# Side-chain preferences of a nanobody modelled against a DUF4926 protein

The target was a DUF4926 domain-containing protein from Cyanobacteriota, and the sequence used may represent a single domain of it. The site lay across several strands and adjoining loops, where a largely nonpolar surface was interspersed with polar side chains.

Target sequence: MSRVSDRPQTAVPSACHIQLAEVMELNDPNQAWQVRSGTVVLCRIVDGVQQCFFTAHAGEVIFGVPTQDSELVAIAIEPATITAIS

Starting nanobody (VHH) sequence: EVQLVESGGGLVQPGRSLTLSCAASGFTVSDYTMGWYRQAPGKQRELVAAIMDDRKYYADSVKGRFTISRDNAKNSIYLQMNSLRPEDTALYYCAIFLPTSGSGRSSKYRTYWGQGTQVTVSS

Folding the sequences together gives this model.
Amino acid sequence: MSRVSDRPQTAVPSACHIQLAEVMELNDPNQAWQVRSGTVVLCRIVDGVQQCFFTAHAGEVIFGVPTQDSELVAIAIEPATITAIS
Amino acid sequence: EVQLVESGGGLVQPGRSLTLSCAASGFTVSDYTMGWYRQAPGKQRELVAAIMDDRKYYADSVKGRFTISRDNAKNSIYLQMNSLRPEDTALYYCAIFLPTSGSGRSSKYRTYWGQGTQVTVSS
């Protein structure tokens, strides 16, 4: 509604809304996220194959990794909101 | 070409069972996360069950009644639905989460959906 009178959000952790079946890359080892709602599955991509190893629910924290060896992704199997943690 | 074909829907009475099938082509089902989703009239599409490598996930509303499975030889996934209730009435979709061939920075992965198969649970 109003933009100027709203609380500033430029310095706070951003919320990321991951729609059903959307994928978020976890390729920054210095960035962590907390799942606020919904469900994501963590998968490592190895030679194009999804090797899924963790299902994260509300309250759980997920971390990025460097992308040199493999790609880590979070796949929303339910619509999810995650927030960055510094 | 990625193709998903659902079958097995129908009209059944409460308490009965149905098995949904999703035949896949253009990819190997064991390599990717797949799932069953449903959409009732006037509602958003919601997760029913997913199969992710050797892991399975179920929505709370279906735990103990529904079972997801995969048959690698037929390149298919299934949803066994037992003890059906009127609130299970919905259009059921098979989905797969695949990397895109474009592998660009804006979109590396996307979901492919089947056309859906209708399940109606009514007296």

Residues were numbered sequentially along each chain, not by an antibody scheme. All structures were computed models, and all binding effects were predicted from them rather than measured.

In the starting complex, the binder's first complementarity-determining region (CDR1) met target V49 and Q50. CDR2 lay against the area around target V41, C52 and T55, while CDR3 covered target A21, V23, I45 and I75. Framework residues rested on target L20, I77 and E78.

## Trial 1: M52F

The CDR2 mutation M52F greatly reduced predicted binding relative to the starting design. The methionine had packed against target V41 and C52, whereas the variant could not be placed with confidence. A flexible chain probably fitted this spot better than a rigid ring.

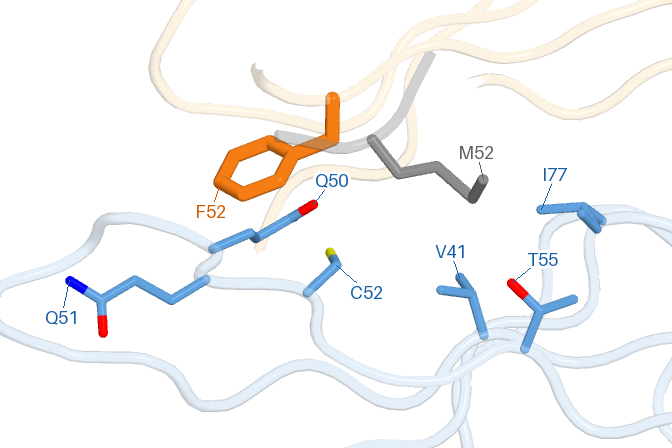
M52F is shown on the earlier design's pose near target V41, C52 and T55, with the old side chain gray, the new one orange and target residues blue. Here and below, any dashes link polar atoms that lie close in one sampled model; the text follows the consensus of the predictions, so the two can differ.

## Trial 2: Y57M

With Y57M, also in CDR2, the nanobody was predicted to bind more weakly. The tyrosine had hydrogen-bonded to target T39 and E78 and rested against target T39, T55, H57 and I77. The variant's pose was uncertain, but methionine lacks both the hydroxyl and the broad ring that plausibly suited this partly polar patch.

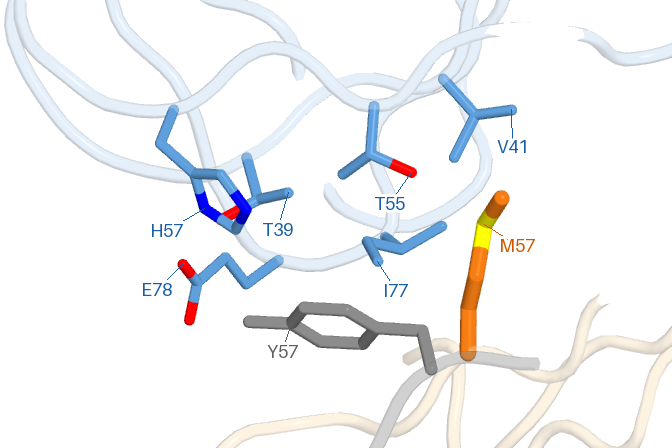
Y57M is shown beside target T39, T55, H57, I77 and E78.

## Trial 3: T111V

T111V in CDR3 improved predicted binding, and this variant became the running best. Threonine had touched target A21 and hydrogen-bonded to its backbone, whereas valine lay against target L20. Binder Y109 gained contact with target Q50, while binder Y57 and F97 lost their packing on target I77 and I75, respectively. A similarly sized, wholly nonpolar side chain apparently suited this location despite the lost hydrogen bond.

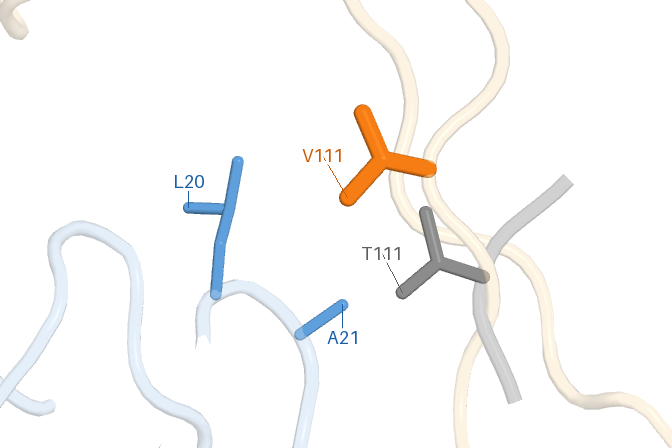
T111V is shown next to target L20 and A21.

## Trial 4: G104Y and S106R

Together, the CDR3 mutations G104Y and S106R left predicted binding essentially unchanged and were not kept. Position 104 had no persistent target contact before or after, and position 106 exchanged a glancing contact with target E71 for one with target V23. Both seemed too peripheral for larger side chains to matter.

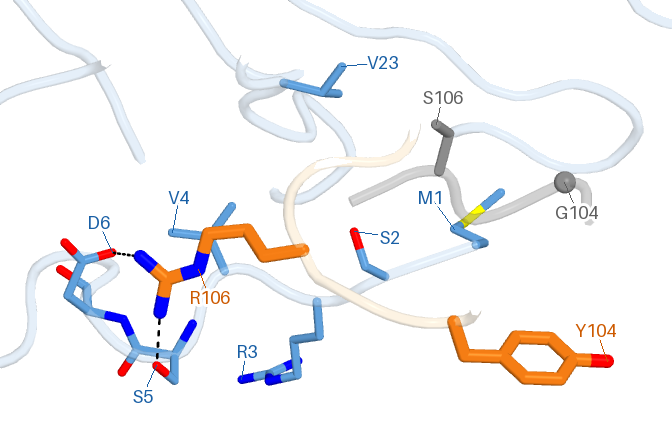
G104Y and S106R are shown with target M1 to D6 and V23, with the old binder laid onto the new pose.

## Trial 5: R55G and V111M

Predicted affinity was much lower when R55G in CDR2 was combined with V111M in CDR3. The arginine had packed against target F53 and F54 and hydrogen-bonded to the backbone of the former, and the valine had contacted target L20. No reliable pose emerged. Glycine may have removed support or loosened the loop, and methionine may have been too long, but their effects could not be separated.

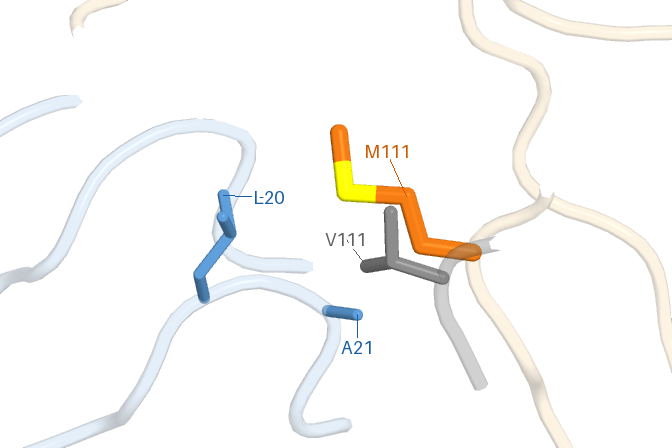
V111M is shown beside target L20 and A21.

## Trial 6: F97T

F97T in CDR3 was predicted to weaken binding severely. The phenylalanine had spanned target L20, A21 and I77, with a backbone hydrogen bond to target Q50. The variant had no dependable placement, and the small, polar threonine probably could not cover the same hydrophobic surface.

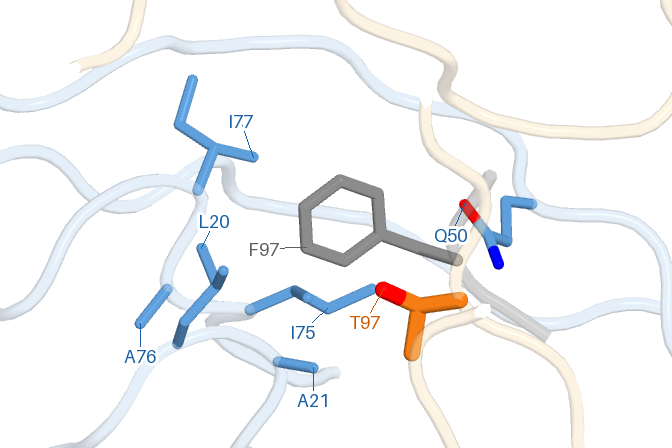
F97T is overlaid on the earlier design's pose among target L20, A21, Q50, I75 and I77.

## Trial 7: G104D

The mutation G104D was predicted to be harmless but offered no gain, so the running best stood. Like glycine, aspartate made no sustained contact with the target. Tolerance of a charge here, and of a ring earlier, suggested that this CDR3 position lay outside the interface.

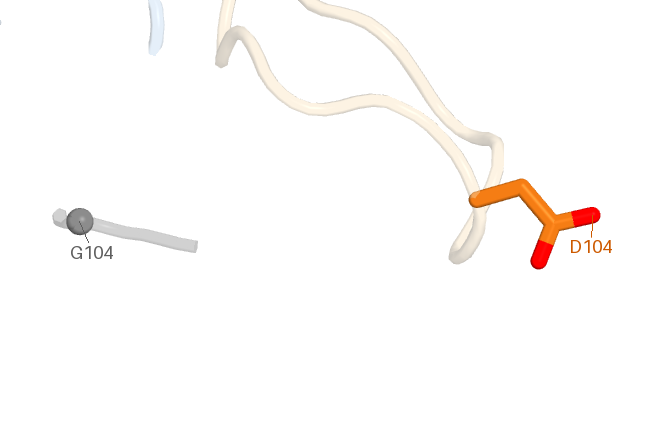
G104D is shown with the old binder laid onto the new pose and no target residue near enough to draw.

## Trial 8: T33I

Predicted affinity was higher with T33I in CDR1, which joined T111V in the running best. Isoleucine kept the backbone hydrogen bond to target Q50 but gave up the one made by the threonine side chain. In exchange it packed against target Q50, C52, I75 and I77. Filling this mostly hydrophobic space appeared to be worth more than the polar contact.

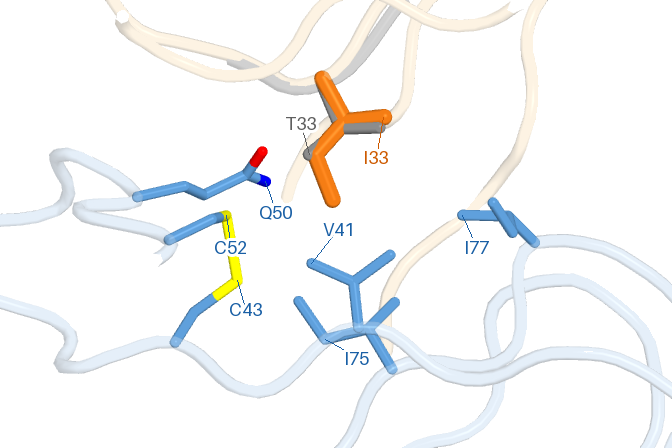
T33I is shown among target Q50, C52, I75 and I77.

## Trial 9: S107F

S107F in CDR3 made little difference to predicted binding and was set aside. Serine had grazed target V23, and phenylalanine only skimmed target V23 and I45. Binder Y109 gained a hydrogen bond to target Q50, while binder D31 and Y32 lost their contacts in the target's V49–Q50 segment. These shifts may have offset each other or mattered little.

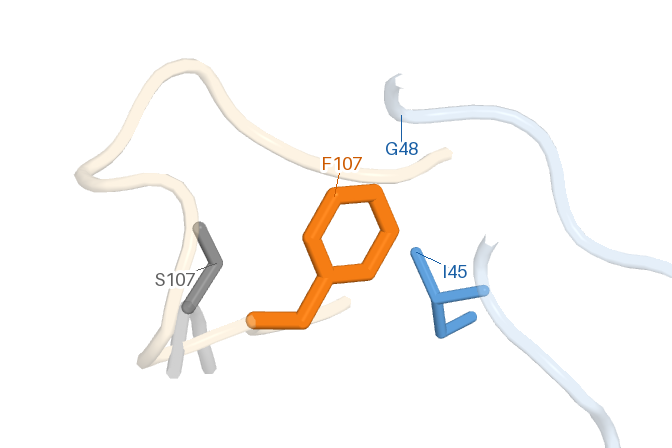
S107F is shown near target I45 and G48.

## Trial 10: S106H and V111Y

The CDR3 pair S106H and V111Y was predicted to be very harmful. The serine had only brushed target E25, whereas the valine had sat against target L20, and the variant could not be positioned reliably. Since position 106 had accepted arginine, crowding by the tyrosine was the likelier cause, although neither mutation was tested alone.

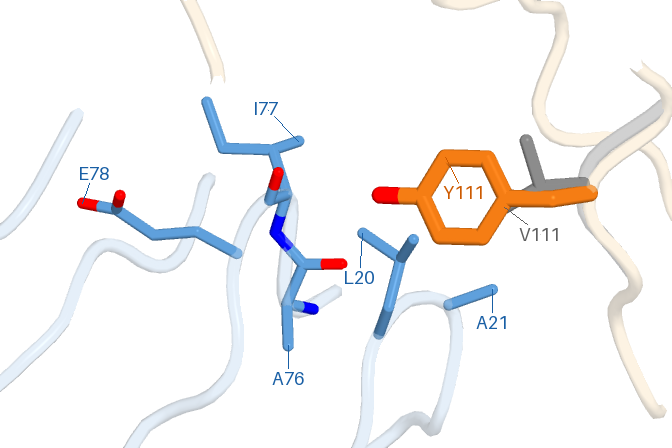
V111Y is overlaid on the earlier design's pose near target L20, A21 and I77.

## Trial 11: V111I

V111I reduced predicted binding, so valine stayed. Isoleucine reached target A21 as well as L20, and binder Y109 gained a hydrogen bond to target Q50, but binder D31 and Y32 disengaged from the target's V49–Q50 segment. The same distant shifts had carried no penalty in trial 9, so the contacts did not fully explain the result. The extra carbon may have exceeded the available room.

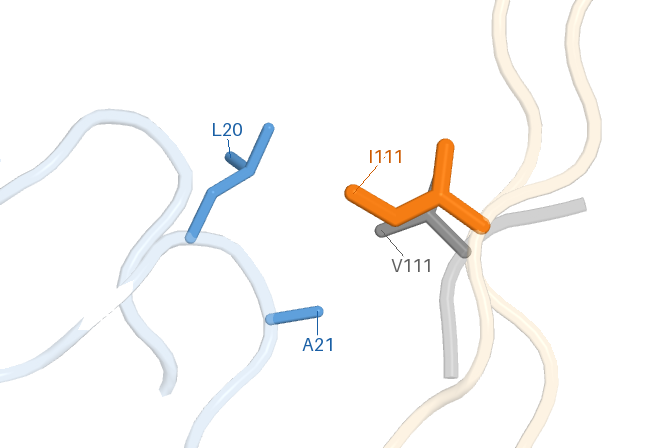
V111I is shown alongside target L20 and A21.

## Trial 12: A50F

The variant carrying A50F in CDR2 was predicted to bind far more weakly. Alanine had scarcely reached target I77, whereas phenylalanine pressed against target V41, T55 and I77. However, binder D31 lost contact with target V49, and binder D31 and I33 both lost backbone hydrogen bonds to target Q50. The ring may have acted as a wedge, gaining local contact while displacing CDR1.

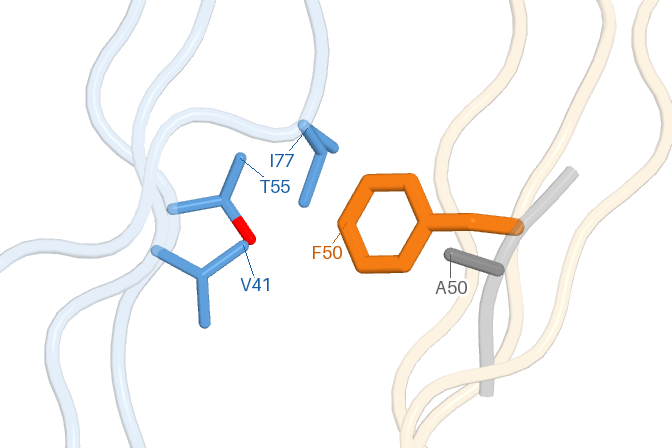
A50F is shown with target V41, T55 and I77.

## Trial 13: I33L

I33L sharply lowered predicted affinity. Leucine preserved the backbone hydrogen bond to target Q50 and the contact with target I77, but no longer packed against target Q50, C52 or I75. Because the two side chains are isomers, the result pointed to shape: isoleucine branches nearer the backbone, which seemed to fit this space.

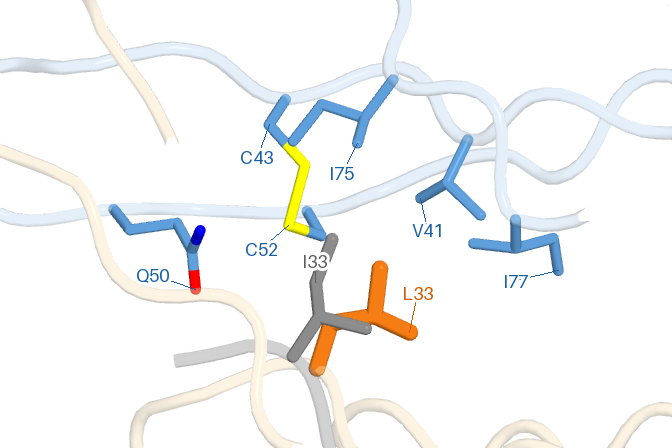
I33L is shown among target Q50, C52, I75 and I77.

## Trial 14: I33R

At the same position, I33R was predicted to weaken binding greatly, and isoleucine was retained. It had nestled among target Q50, C52, I75 and I77, while the arginine variant yielded no trustworthy pose. Burying a long, charged side chain among these mostly nonpolar neighbours was probably costly.

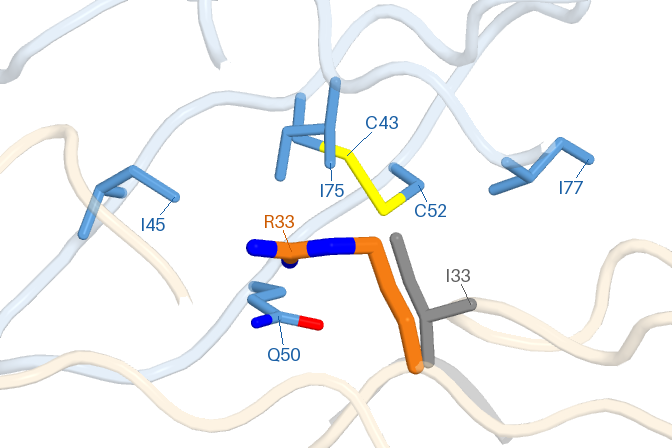
I33R is overlaid on the earlier design's pose near target Q50, C52, I75 and I77.

## Trial 15: R105P

Predicted binding was about the same with R105P in CDR3, which was not carried forward. Arginine had made marginal contact with target E25, and proline made similarly faint contact with target E71. Neither the positive charge nor backbone flexibility at this position appeared important.

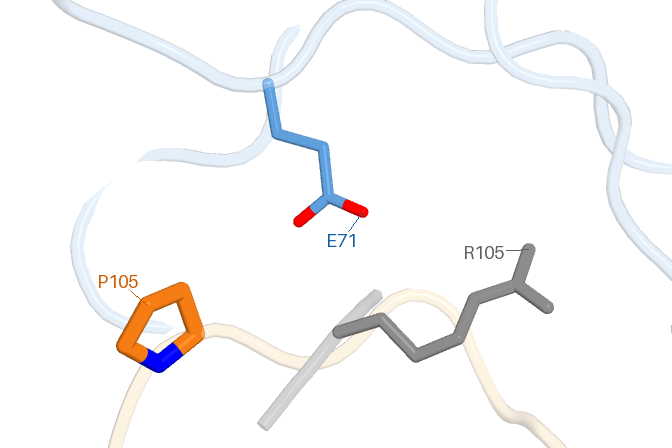
R105P is shown near target E71, with the old binder laid onto the new pose.

## Trial 16: D31W

The CDR1 mutation D31W left predicted affinity roughly level, and the running best was unaltered. Tryptophan, like aspartate, lay against target V49 and shared a backbone-to-backbone hydrogen bond with target Q50. A contribution made mainly through the backbone would explain why such different side chains were interchangeable.

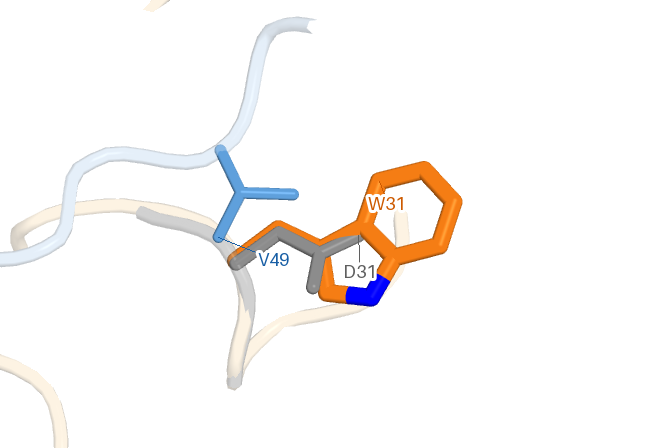
D31W is shown beside target V49.

## Trial 17: R55E

The charge reversal R55E in CDR2 was predicted to be neutral for binding and was not adopted. Arginine had packed against target F53 and hydrogen-bonded to its backbone, whereas glutamate only lightly touched target C52 and F53. The arginine's charge and hydrogen bond therefore seemed dispensable.

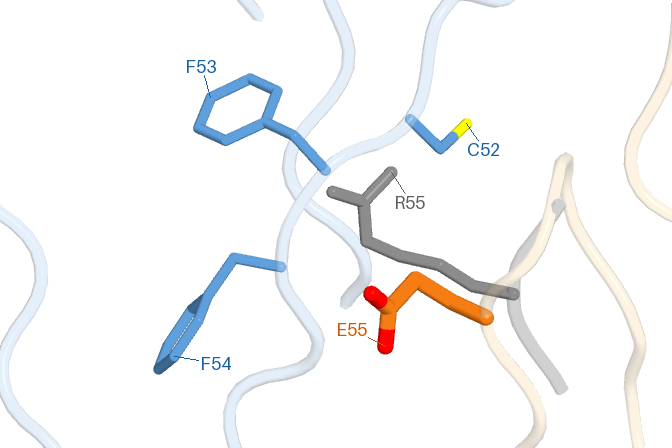
R55E is shown with target C52, F53 and F54.

## Trial 18: R55L and Y109F

With R55L in CDR2 and Y109F in CDR3, the nanobody was predicted to bind more tightly, and both entered the running best. Leucine lost the hydrogen bond to the backbone of target F53 but extended the packing across target C52, F53 and F54. Phenylalanine kept the tyrosine's contacts with target V23, Q50 and I75 and exchanged target A21 for I45. Binder F97 also regained target I75, and binder R105 settled against target E71. A closer match of nonpolar surfaces was a plausible explanation, but neither mutation could be credited individually.

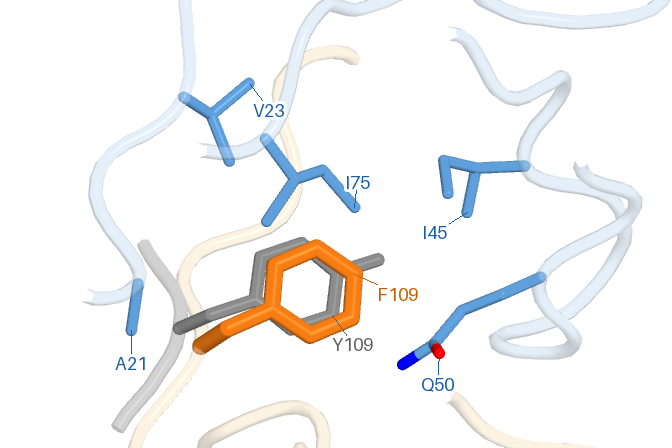
Y109F is shown among target A21, V23, I45, Q50 and I75.

## Trial 19: S106G and S107G

S106G and S107G in CDR3 had no appreciable joint effect on predicted binding, and the serines were kept. Position 106 lost a faint contact with target E71, position 107 still grazed target V23, and binder R105 no longer packed against target E71. This stretch of the loop again appeared to contribute little.

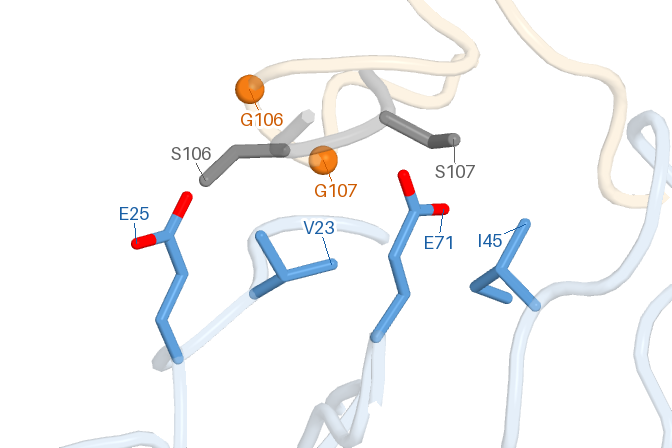
S106G and S107G are shown near target V23, E25, I45 and E71.

## The best design and the target's preferences

The best design overall was that of trial 18, carrying T33I, R55L, Y109F and T111V. It was predicted to bind far more tightly than the starting nanobody, and its interface was modelled with confidence.

Final sequence: EVQLVESGGGLVQPGRSLTLSCAASGFTVSDYIMGWYRQAPGKQRELVAAIMDDLKYYADSVKGRFTISRDNAKNSIYLQMNSLRPEDTALYYCAIFLPTSGSGRSSKFRVYWGQGTQVTVSS

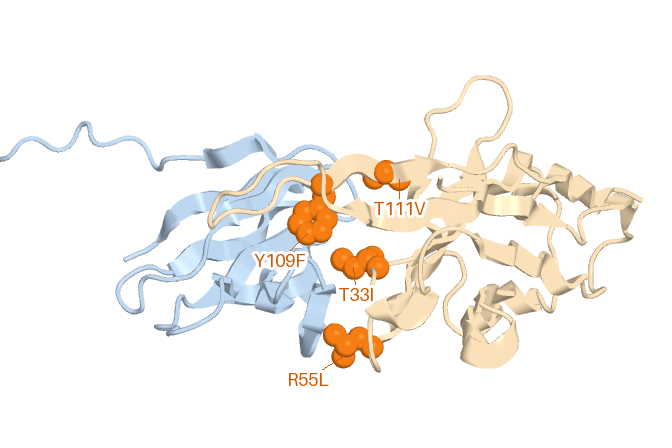
The whole final complex is shown with the target pale blue, the binder pale orange and the side chains that differ from the start as orange spheres.

The predictions favored closely fitted nonpolar side chains around backbone hydrogen bonds to target Q50. On the binder, this meant isoleucine at position 33 against target C52, I75 and I77, phenylalanine at 97 over target L20 and A21, and a compact valine at 111 beside target L20. In CDR2 they favored a small alanine at 50, a flexible methionine at 52 and tyrosine at 57, where the target offered polar partners. Leucine at binder position 55 and phenylalanine at 109 were favored as a pair. Binder framework residues Y37, L47 and W113 also contacted the target but were never varied.

Binder positions 31 and 104 to 107 generally tolerated change without predicted benefit. The changes the predictions argued against were added bulk at binder positions 50, 52 and 111, loss of the rings at 57 and 97, and either a charge or a differently branched side chain at 33. Greater hydrophobicity was predicted to help only where the side chain's size and shape also suited the target surface.